Client: What is the target, and where does the binder sit on it?

Consultant: It is a GNAT family acetyltransferase from Spirochaetia, possibly just one domain of the protein. The site is a helix and the strand and loops beside it, with several acidic side chains. The structures and outcomes I describe are computed by a model and have not been checked by measurement.

Client: Here is the target sequence: MDNFNPEPLSIRPFRPEDRNDVRALWKSAGLVRPWNNPDADINRKLRVDPELFLVAVWKEDLVGTVMGGYDGHRGWVNYLATDPEYRNRGIARKLVQHLETELLKRGCPKINLQIREENQEVRAFYEKLGYSVDAAISMGKRMIEDSLSQDIEPKS

And here is the starting binder, a 65-residue minibinder: SRVEEAAQDVRETAAQLQGAIEQYIFELRAGSSEERIRRAAHQVRSLARQLRQFTVALKREIKAQ

Predicted complex (target, then binder):
Amino acid sequence: MDNFNPEPLSIRPFRPEDRNDVRALWKSAGLVRPWNNPDADINRKLRVDPELFLVAVWKEDLVGTVMGGYDGHRGWVNYLATDPEYRNRGIARKLVQHLETELLKRGCPKINLQIREENQEVRAFYEKLGYSVDAAISMGKRMIEDSLSQDIEPKS
Amino acid sequence: SRVEEAAQDVRETAAQLQGAIEQYIFELRAGSSEERIRRAAHQVRSLARQLRQFTVALKREIKAQ
Repeated sequence: MDNFNPEPLSIRPFRPEDRNDVRALWKSAGLVRPWNNPDADINRKLRVDPELFLVAVWKEDLVGTVMGGYDGHRGWVNYLATDPEYRNRGIARKLVQHLETELLKRGCPKINLQIREENQEVRAFYEKLGYSVDAAISMGKRMIEDSLSQDIEPKS
Repeated sequence: SRVEEAAQDVRETAAQLQGAIEQYIFELRAGSSEERIRRAAHQVRSLARQLRQFTVALKREIKAQ
């Protein structure tokens, strides 16, 4: 093997200069819905364990994200996204595994995530990484409405 | 509407890409440092990627109508 070929992928915490790339990636991945504002989600995350908000950079291109969390009881995986132009390079797996290492350092005993019921491809991805379906029902309640009618324009 | 917002993302990114291309051309013609040229080229590549991503998002919004 070529000993001088540097690893093209790096995983690191989100930086403010990543915001536009991340927003575009999330929109292209269908992760931005009428009820959520990606800028608001980023801003809230930056106030809570921001080092668990990870990006994947292939050479110099931002090509993936994962927003990890630890609430003192469970770890959480949110906003896992990869650029489809960079498929089949193990980017999503490496993002999740990097987050697992960081959560383990915090003493996290178990990681939870939510998958839309119909998304069998995502389910199979996590099952290959050792995740299994919990025998439980997930329930949610919206406490704050992000401004669904607000047009959010990027600041220059 | 969601479609109009997605279309605006595409238009704004296209305008930013045009400006980034002009900046890259300027840095080359000015004989700027290798770092400045590399940074300008990276901005062009980044905005081109964002434009593709916003185009995918626009298609999704149109199909959701």

Consultant: The binder's second helix makes most of the contacts, running from the target's E60 and D61, past D21 and A24, to K27 and S28. Each design is compared with the baseline, the best one so far, which begins as your starting sequence.

Client: Does the binder edit R52Q bring about stronger binding than the baseline's?

Consultant: No, predicted binding weakens. R52 forms a salt bridge with the target's D83 and rests against E85. With glutamine, the model cannot place the binder reliably, probably because a shorter, neutral side chain cannot replace that charge pairing.

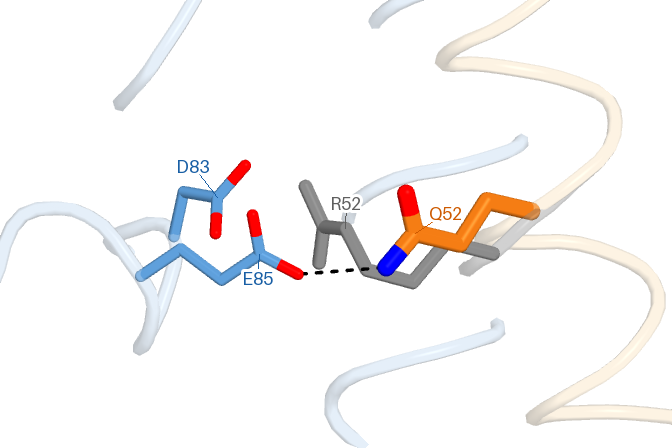
R52Q beside the target's D83 and E85, with the old side chain gray, the new one orange and target residues blue. Dashes in these pictures mark polar contacts in a single prediction; the discussion ignores those that don't recur across predictions.

Client: How does binding shift, if at all, with Q50E?

Consultant: It is predicted to shift downward. Q50 lies against the target's N20 and A24 and hydrogen-bonds to D21. Glutamate leaves the binding position uncertain. Its shape is similar, but it would put a negative charge beside D21, a likely source of repulsion.

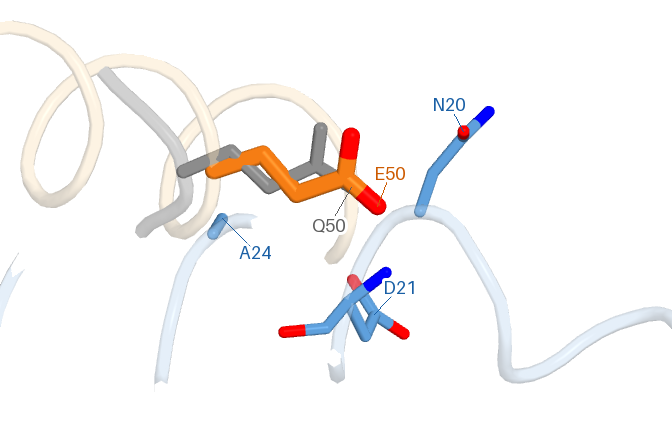
Q50E with the target's N20, D21 and A24.

Client: Is R52G harmful or helpful?

Consultant: Harmful, the model suggests. Glycine removes the side chain that reaches the target's D83 and E85, and no dependable arrangement emerges. Glycine also tends to loosen helices, but since glutamine fares poorly too, the lost charge is the simpler explanation.

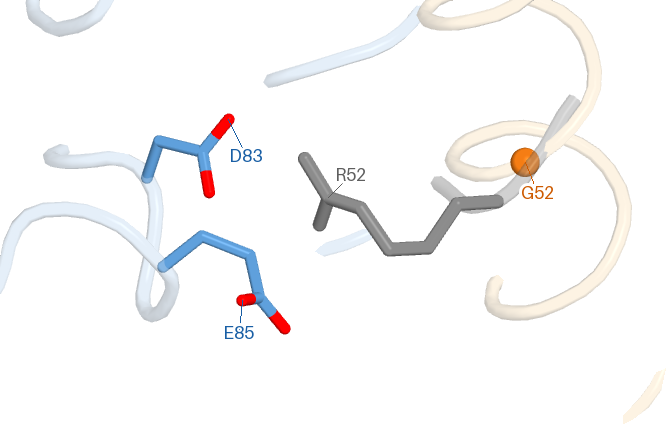
R52G with the target's D83 and E85.

Client: Would you expect Q53W to destabilise the complex?

Consultant: No, the complex is predicted to be greatly stabilised. Q53 lies on the target's A24, L25 and S28 and hydrogen-bonds to D83. Tryptophan keeps that packing and spreads onto D21 and D83, though without the hydrogen bond. Elsewhere, the binder's H42 gains a hydrogen bond to the backbone of the target's E60. The large ring probably covers the nonpolar patch at A24 and L25 better than an amide can. This design becomes the baseline.

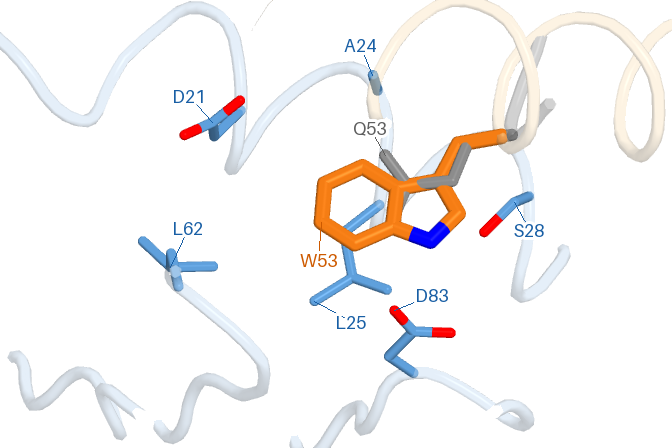
Q53W with the target's D21, A24, L25, S28, L62 and D83.

Client: Should I expect V56R to boost binding?

Consultant: No, expect about the same binding. Valine touches the target's S28, whereas arginine reaches P84 and comes close to the like charge of R87. Elsewhere, the binder's W53 gains a hydrogen bond to D83, while its R2 and Q50 lose packing. Gains and losses may cancel, and valine stays.

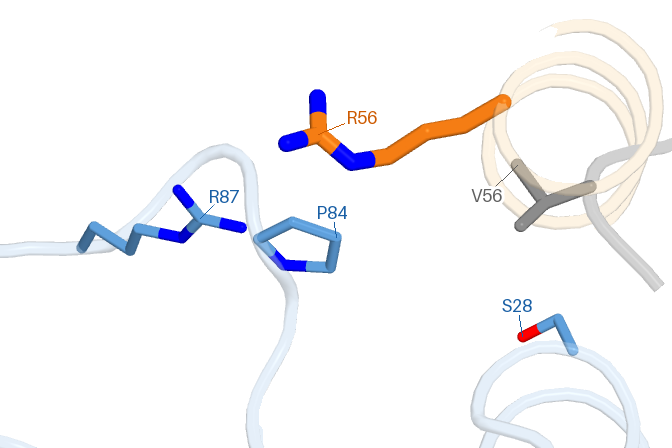
V56R with the target's S28, P84 and R87.

Client: Does R49W give stronger binding than the baseline?

Consultant: No, the computed binding is weaker. R49 forms salt bridges with the target's D21 and D61 and hydrogen-bonds to the backbone of L62. Tryptophan keeps that backbone bond and sits against D61 and Y86, but the salt bridges go, as does the binder's H42 bond to E60. Aromatic packing seems a poor substitute for a positive charge between these aspartates.

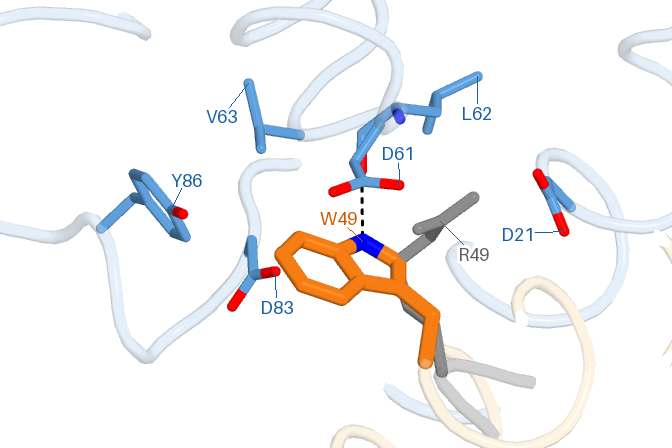
R49W with the target's D21, D61, L62, V63, D83 and Y86.

Client: Can you tell me how binding shifts with S46Y?

Consultant: It shifts sharply downward in the prediction. The small serine hydrogen-bonds to the target's D21, and with tyrosine the model finds no convincing fit. Tyrosine has a hydroxyl too, but on a bulky ring that probably lacks room here.

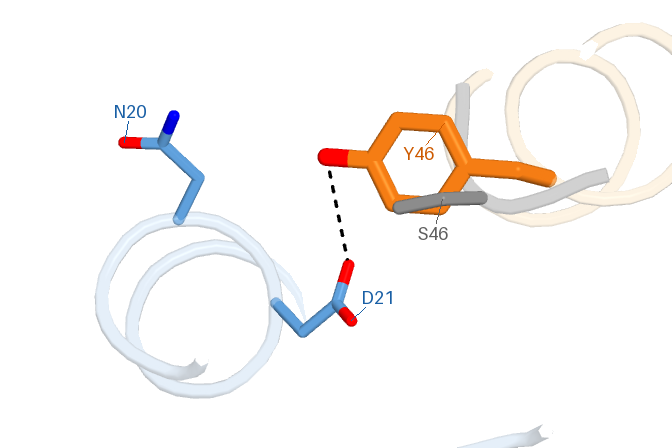
S46Y with the target's N20 and D21.

Client: Is R60L harmful or helpful?

Consultant: Neither, going by the prediction. R60 hydrogen-bonds to the backbone of the target's S28 and lies against G30. Leucine only grazes K27, S28 and G30, while the binder's W53 picks up a hydrogen bond to D83. The arginine's contacts at this edge seem to add little, and the baseline is unchanged.

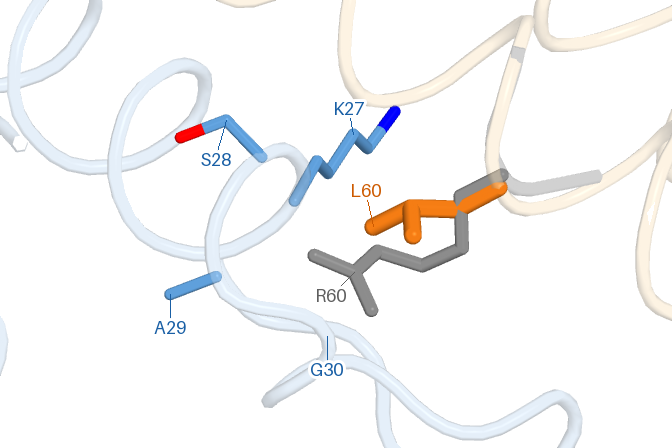
R60L with the target's K27, S28, A29 and G30.

Client: Would you expect Q50K to destabilise the complex?

Consultant: Yes, it is likely destabilised. Lysine replaces glutamine's hydrogen bond to the target's D21 with a salt bridge, and keeps A24 but leaves N20. Meanwhile the binder's S46 and R49 both lose their bonds to D21, with R49 pairing with D83 instead. Lysine appears to compete with its neighbours for the aspartate, so an attractive new pair can cost more than it brings.

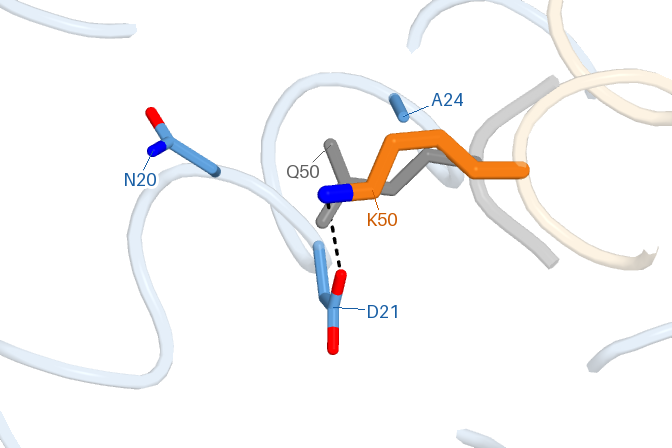
Q50K with the target's N20, D21 and A24.

Client: Should I expect W53A to boost binding?

Consultant: No, expect a steep decline. Tryptophan covers the target's D21, A24, L25, S28 and D83, and with alanine the binder has no well-defined placement. A methyl group presumably leaves most of that surface unfilled.

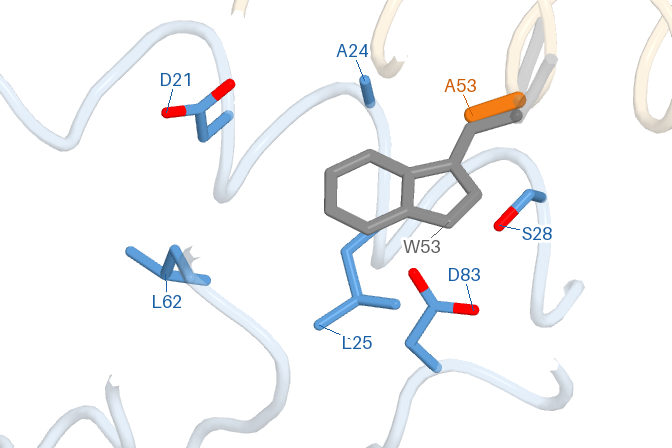
W53A with the target's D21, A24, L25, S28, L62 and D83.

Client: Does R38K bring about stronger binding?

Consultant: No; predicted binding roughly matches the baseline. Arginine only brushes the target's E60, while lysine forms a salt bridge with it, and the binder's W53 again bonds to D83. An exposed charge pair competes with water, which may be why it adds so little. The edit is not kept.

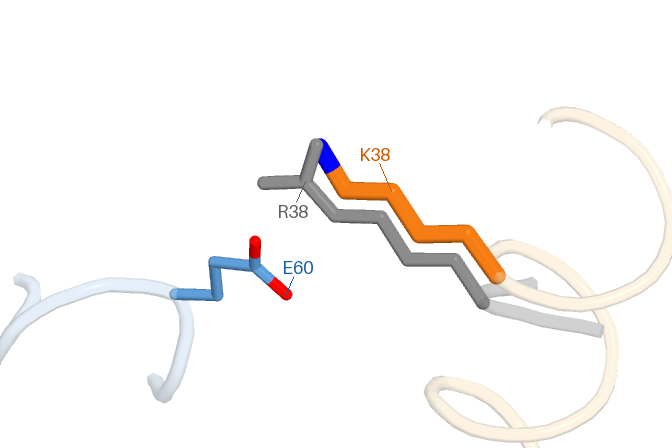
R38K with the target's E60.

Client: How does binding shift, if at all, with F54Y?

Consultant: It is predicted to shift upward. Both rings rest on the target's A24 and K27, and the binder's W53 gains its hydrogen bond to D83. That bond also appears in designs that do not improve, so the contacts do not really explain the gain. The hydroxyl may simply suit a partly exposed position. The baseline now carries Q53W and F54Y.

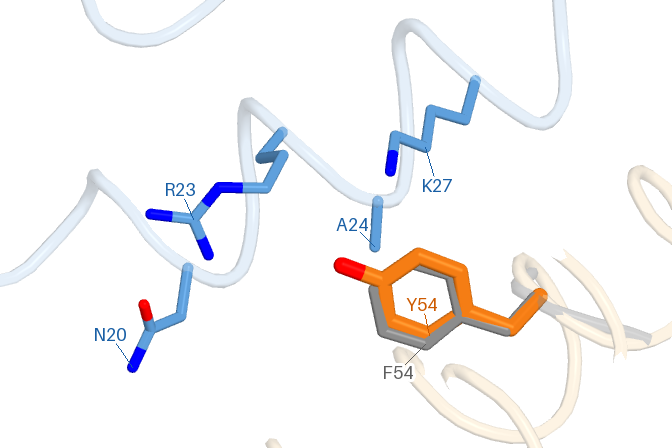
F54Y with the target's N20, R23, A24 and K27.

Client: On this baseline, is V56R harmful or helpful?

Consultant: Harmful, by the model's estimate. Arginine again trades valine's contact with the target's S28 for P84, and this time the binder's H42 loses its packing on E60. Those changes do not clearly account for the different outcome, but an edit that is neutral in one sequence need not be in another.

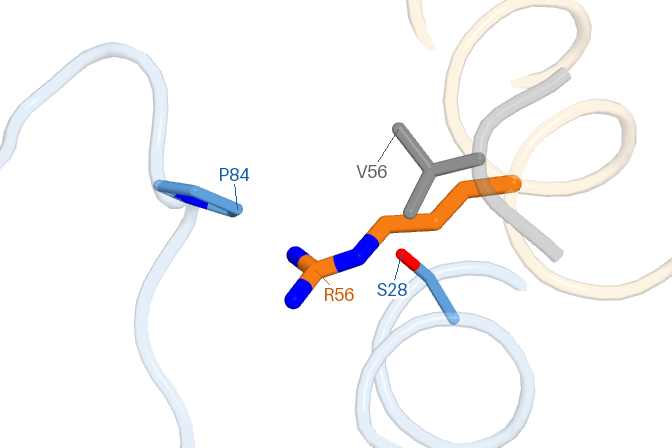
V56R with the target's S28 and P84.

Client: Would you expect R60L to destabilise the complex now?

Consultant: No, stability likely stays about the same. Once more, arginine's backbone hydrogen bond to the target's S28 and its packing on G30 give way to glancing contacts. Nothing is gained elsewhere, which strengthens the inference that those interactions matter little. The baseline keeps R60.

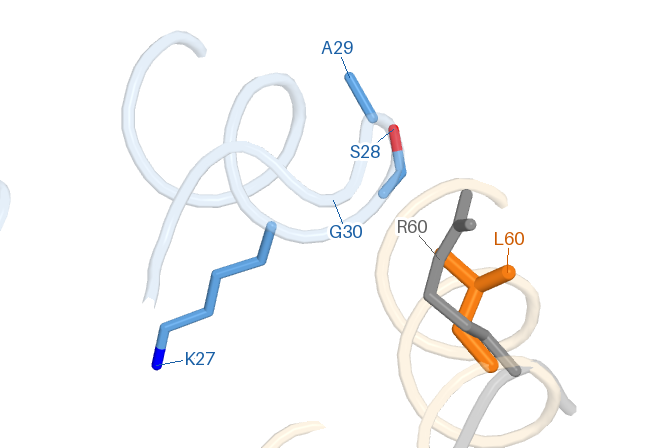
R60L with the target's K27, S28, A29 and G30.

Client: Should I expect R49Y to boost binding?

Consultant: No, expect a large drop. Tyrosine cannot reproduce arginine's salt bridges to the target's D21 and D61, and the model settles on no trustworthy complex. Together with the tryptophan result, this suggests the position needs positive charge more than bulk.

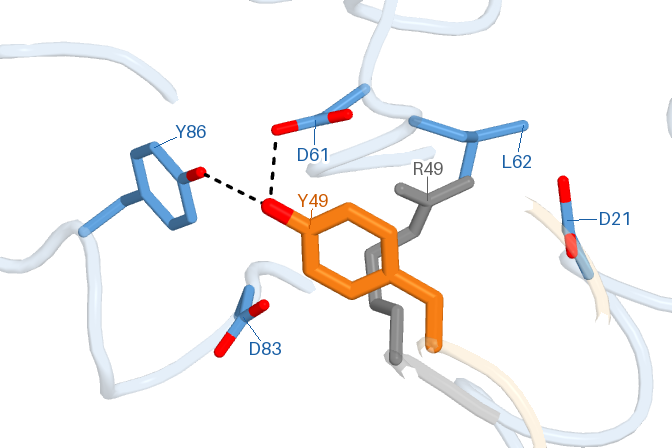
R49Y with the target's D21, D61, L62, D83 and Y86.

Client: Does Y54D bring about stronger binding than the baseline's?

Consultant: No, predicted binding weakens greatly. Tyrosine lies across the target's A24 and K27, and with aspartate the binder's position becomes unclear. One might imagine aspartate pairing with K27, but the ring's broad contact with alanine and the lysine's carbon chain seems more valuable.

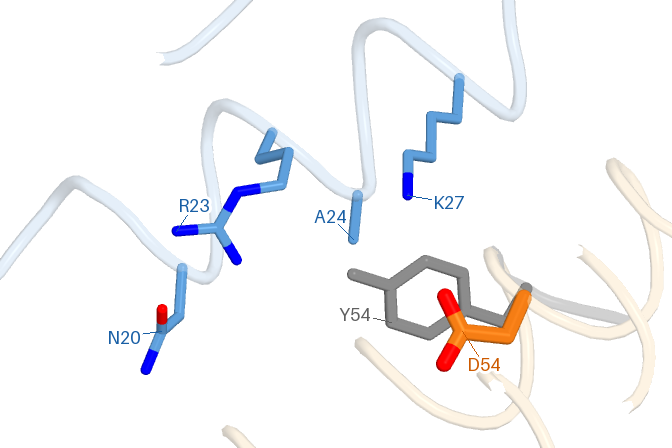
Y54D with the target's N20, R23, A24 and K27.

Client: Can you tell me how binding shifts with W53L?

Consultant: It hardly shifts in the prediction. Leucine keeps the target's A24, L25 and S28, but gives up tryptophan's contacts with D21, L62 and D83, including the hydrogen bond. Those extras appear dispensable. The original glutamine touches the same patch as leucine, so what counts is probably covering it with a sizeable nonpolar group. Tryptophan stays.

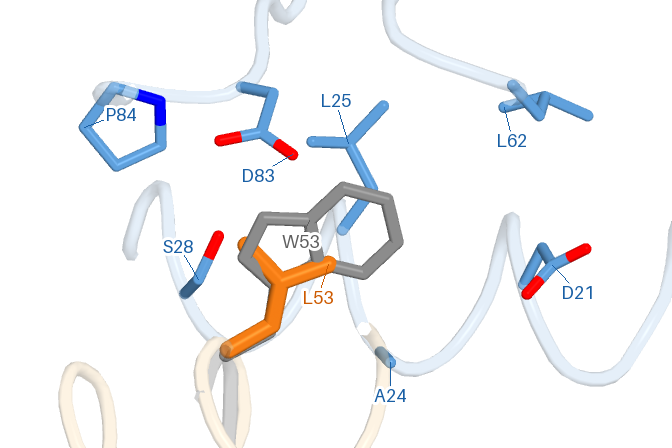
W53L with the target's D21, A24, L25, S28, L62, D83 and P84.

Client: Is W53D harmful or helpful?

Consultant: Very harmful, according to the model. Aspartate replaces the ring that covers the target's A24 and L25, and no credible binding arrangement results. It likely both underfills the patch and puts a negative charge near D21 and D83.

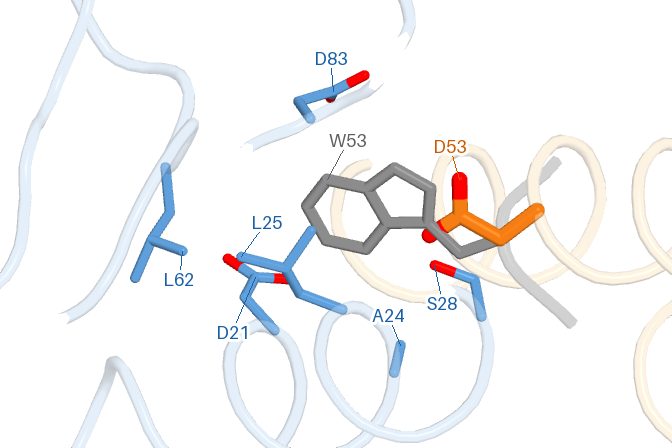
W53D with the target's D21, A24, L25, S28, L62 and D83.

Client: Which design is best overall?

Consultant: The one carrying Q53W and F54Y. It is predicted to bind far better than the start, and its interface is modelled with confidence. Its sequence is: SRVEEAAQDVRETAAQLQGAIEQYIFELRAGSSEERIRRAAHQVRSLARQLRWYTVALKREIKAQ

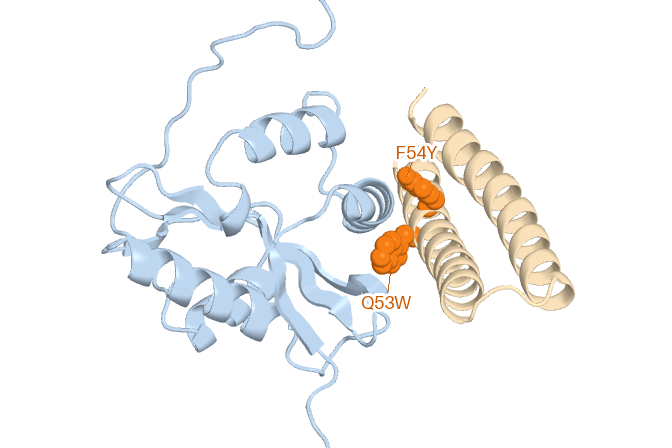
The whole final complex, with the target pale blue, the binder pale orange and the side chains that differ from the start as orange spheres.

Client: So what does this target want from a binder?

Consultant: The predictions favor a nonpolar centre with well-placed polar groups beside it. Binder position 53 needs a substantial hydrophobic side chain over the target's A24, L25 and S28, with tryptophan and leucine about equal. Position 54 favors an aromatic ring on A24 and K27, tyrosine ahead of phenylalanine.

They also favor keeping the binder's R49 between the target's D21 and D61, and its R52 against D83. Around D21, a small hydrogen-bonding serine at 46 and a neutral glutamine at 50 do best among the residues tried. Valine is the safer choice at 56, while 38 and 60 tolerate the swaps tried without benefiting. The binder's D9, H42 and R45 make polar contacts too, but no edit tests their importance.

The model argues against acidic residues at binder positions 50, 53 and 54, alanine at 53, a bulky ring at 46, and removing the positive charge at 49 or 52. Adding positive charge is no general remedy either, even on this acidic surface: lysine at 50 seems to disrupt the bonds its neighbours already make to the target's D21.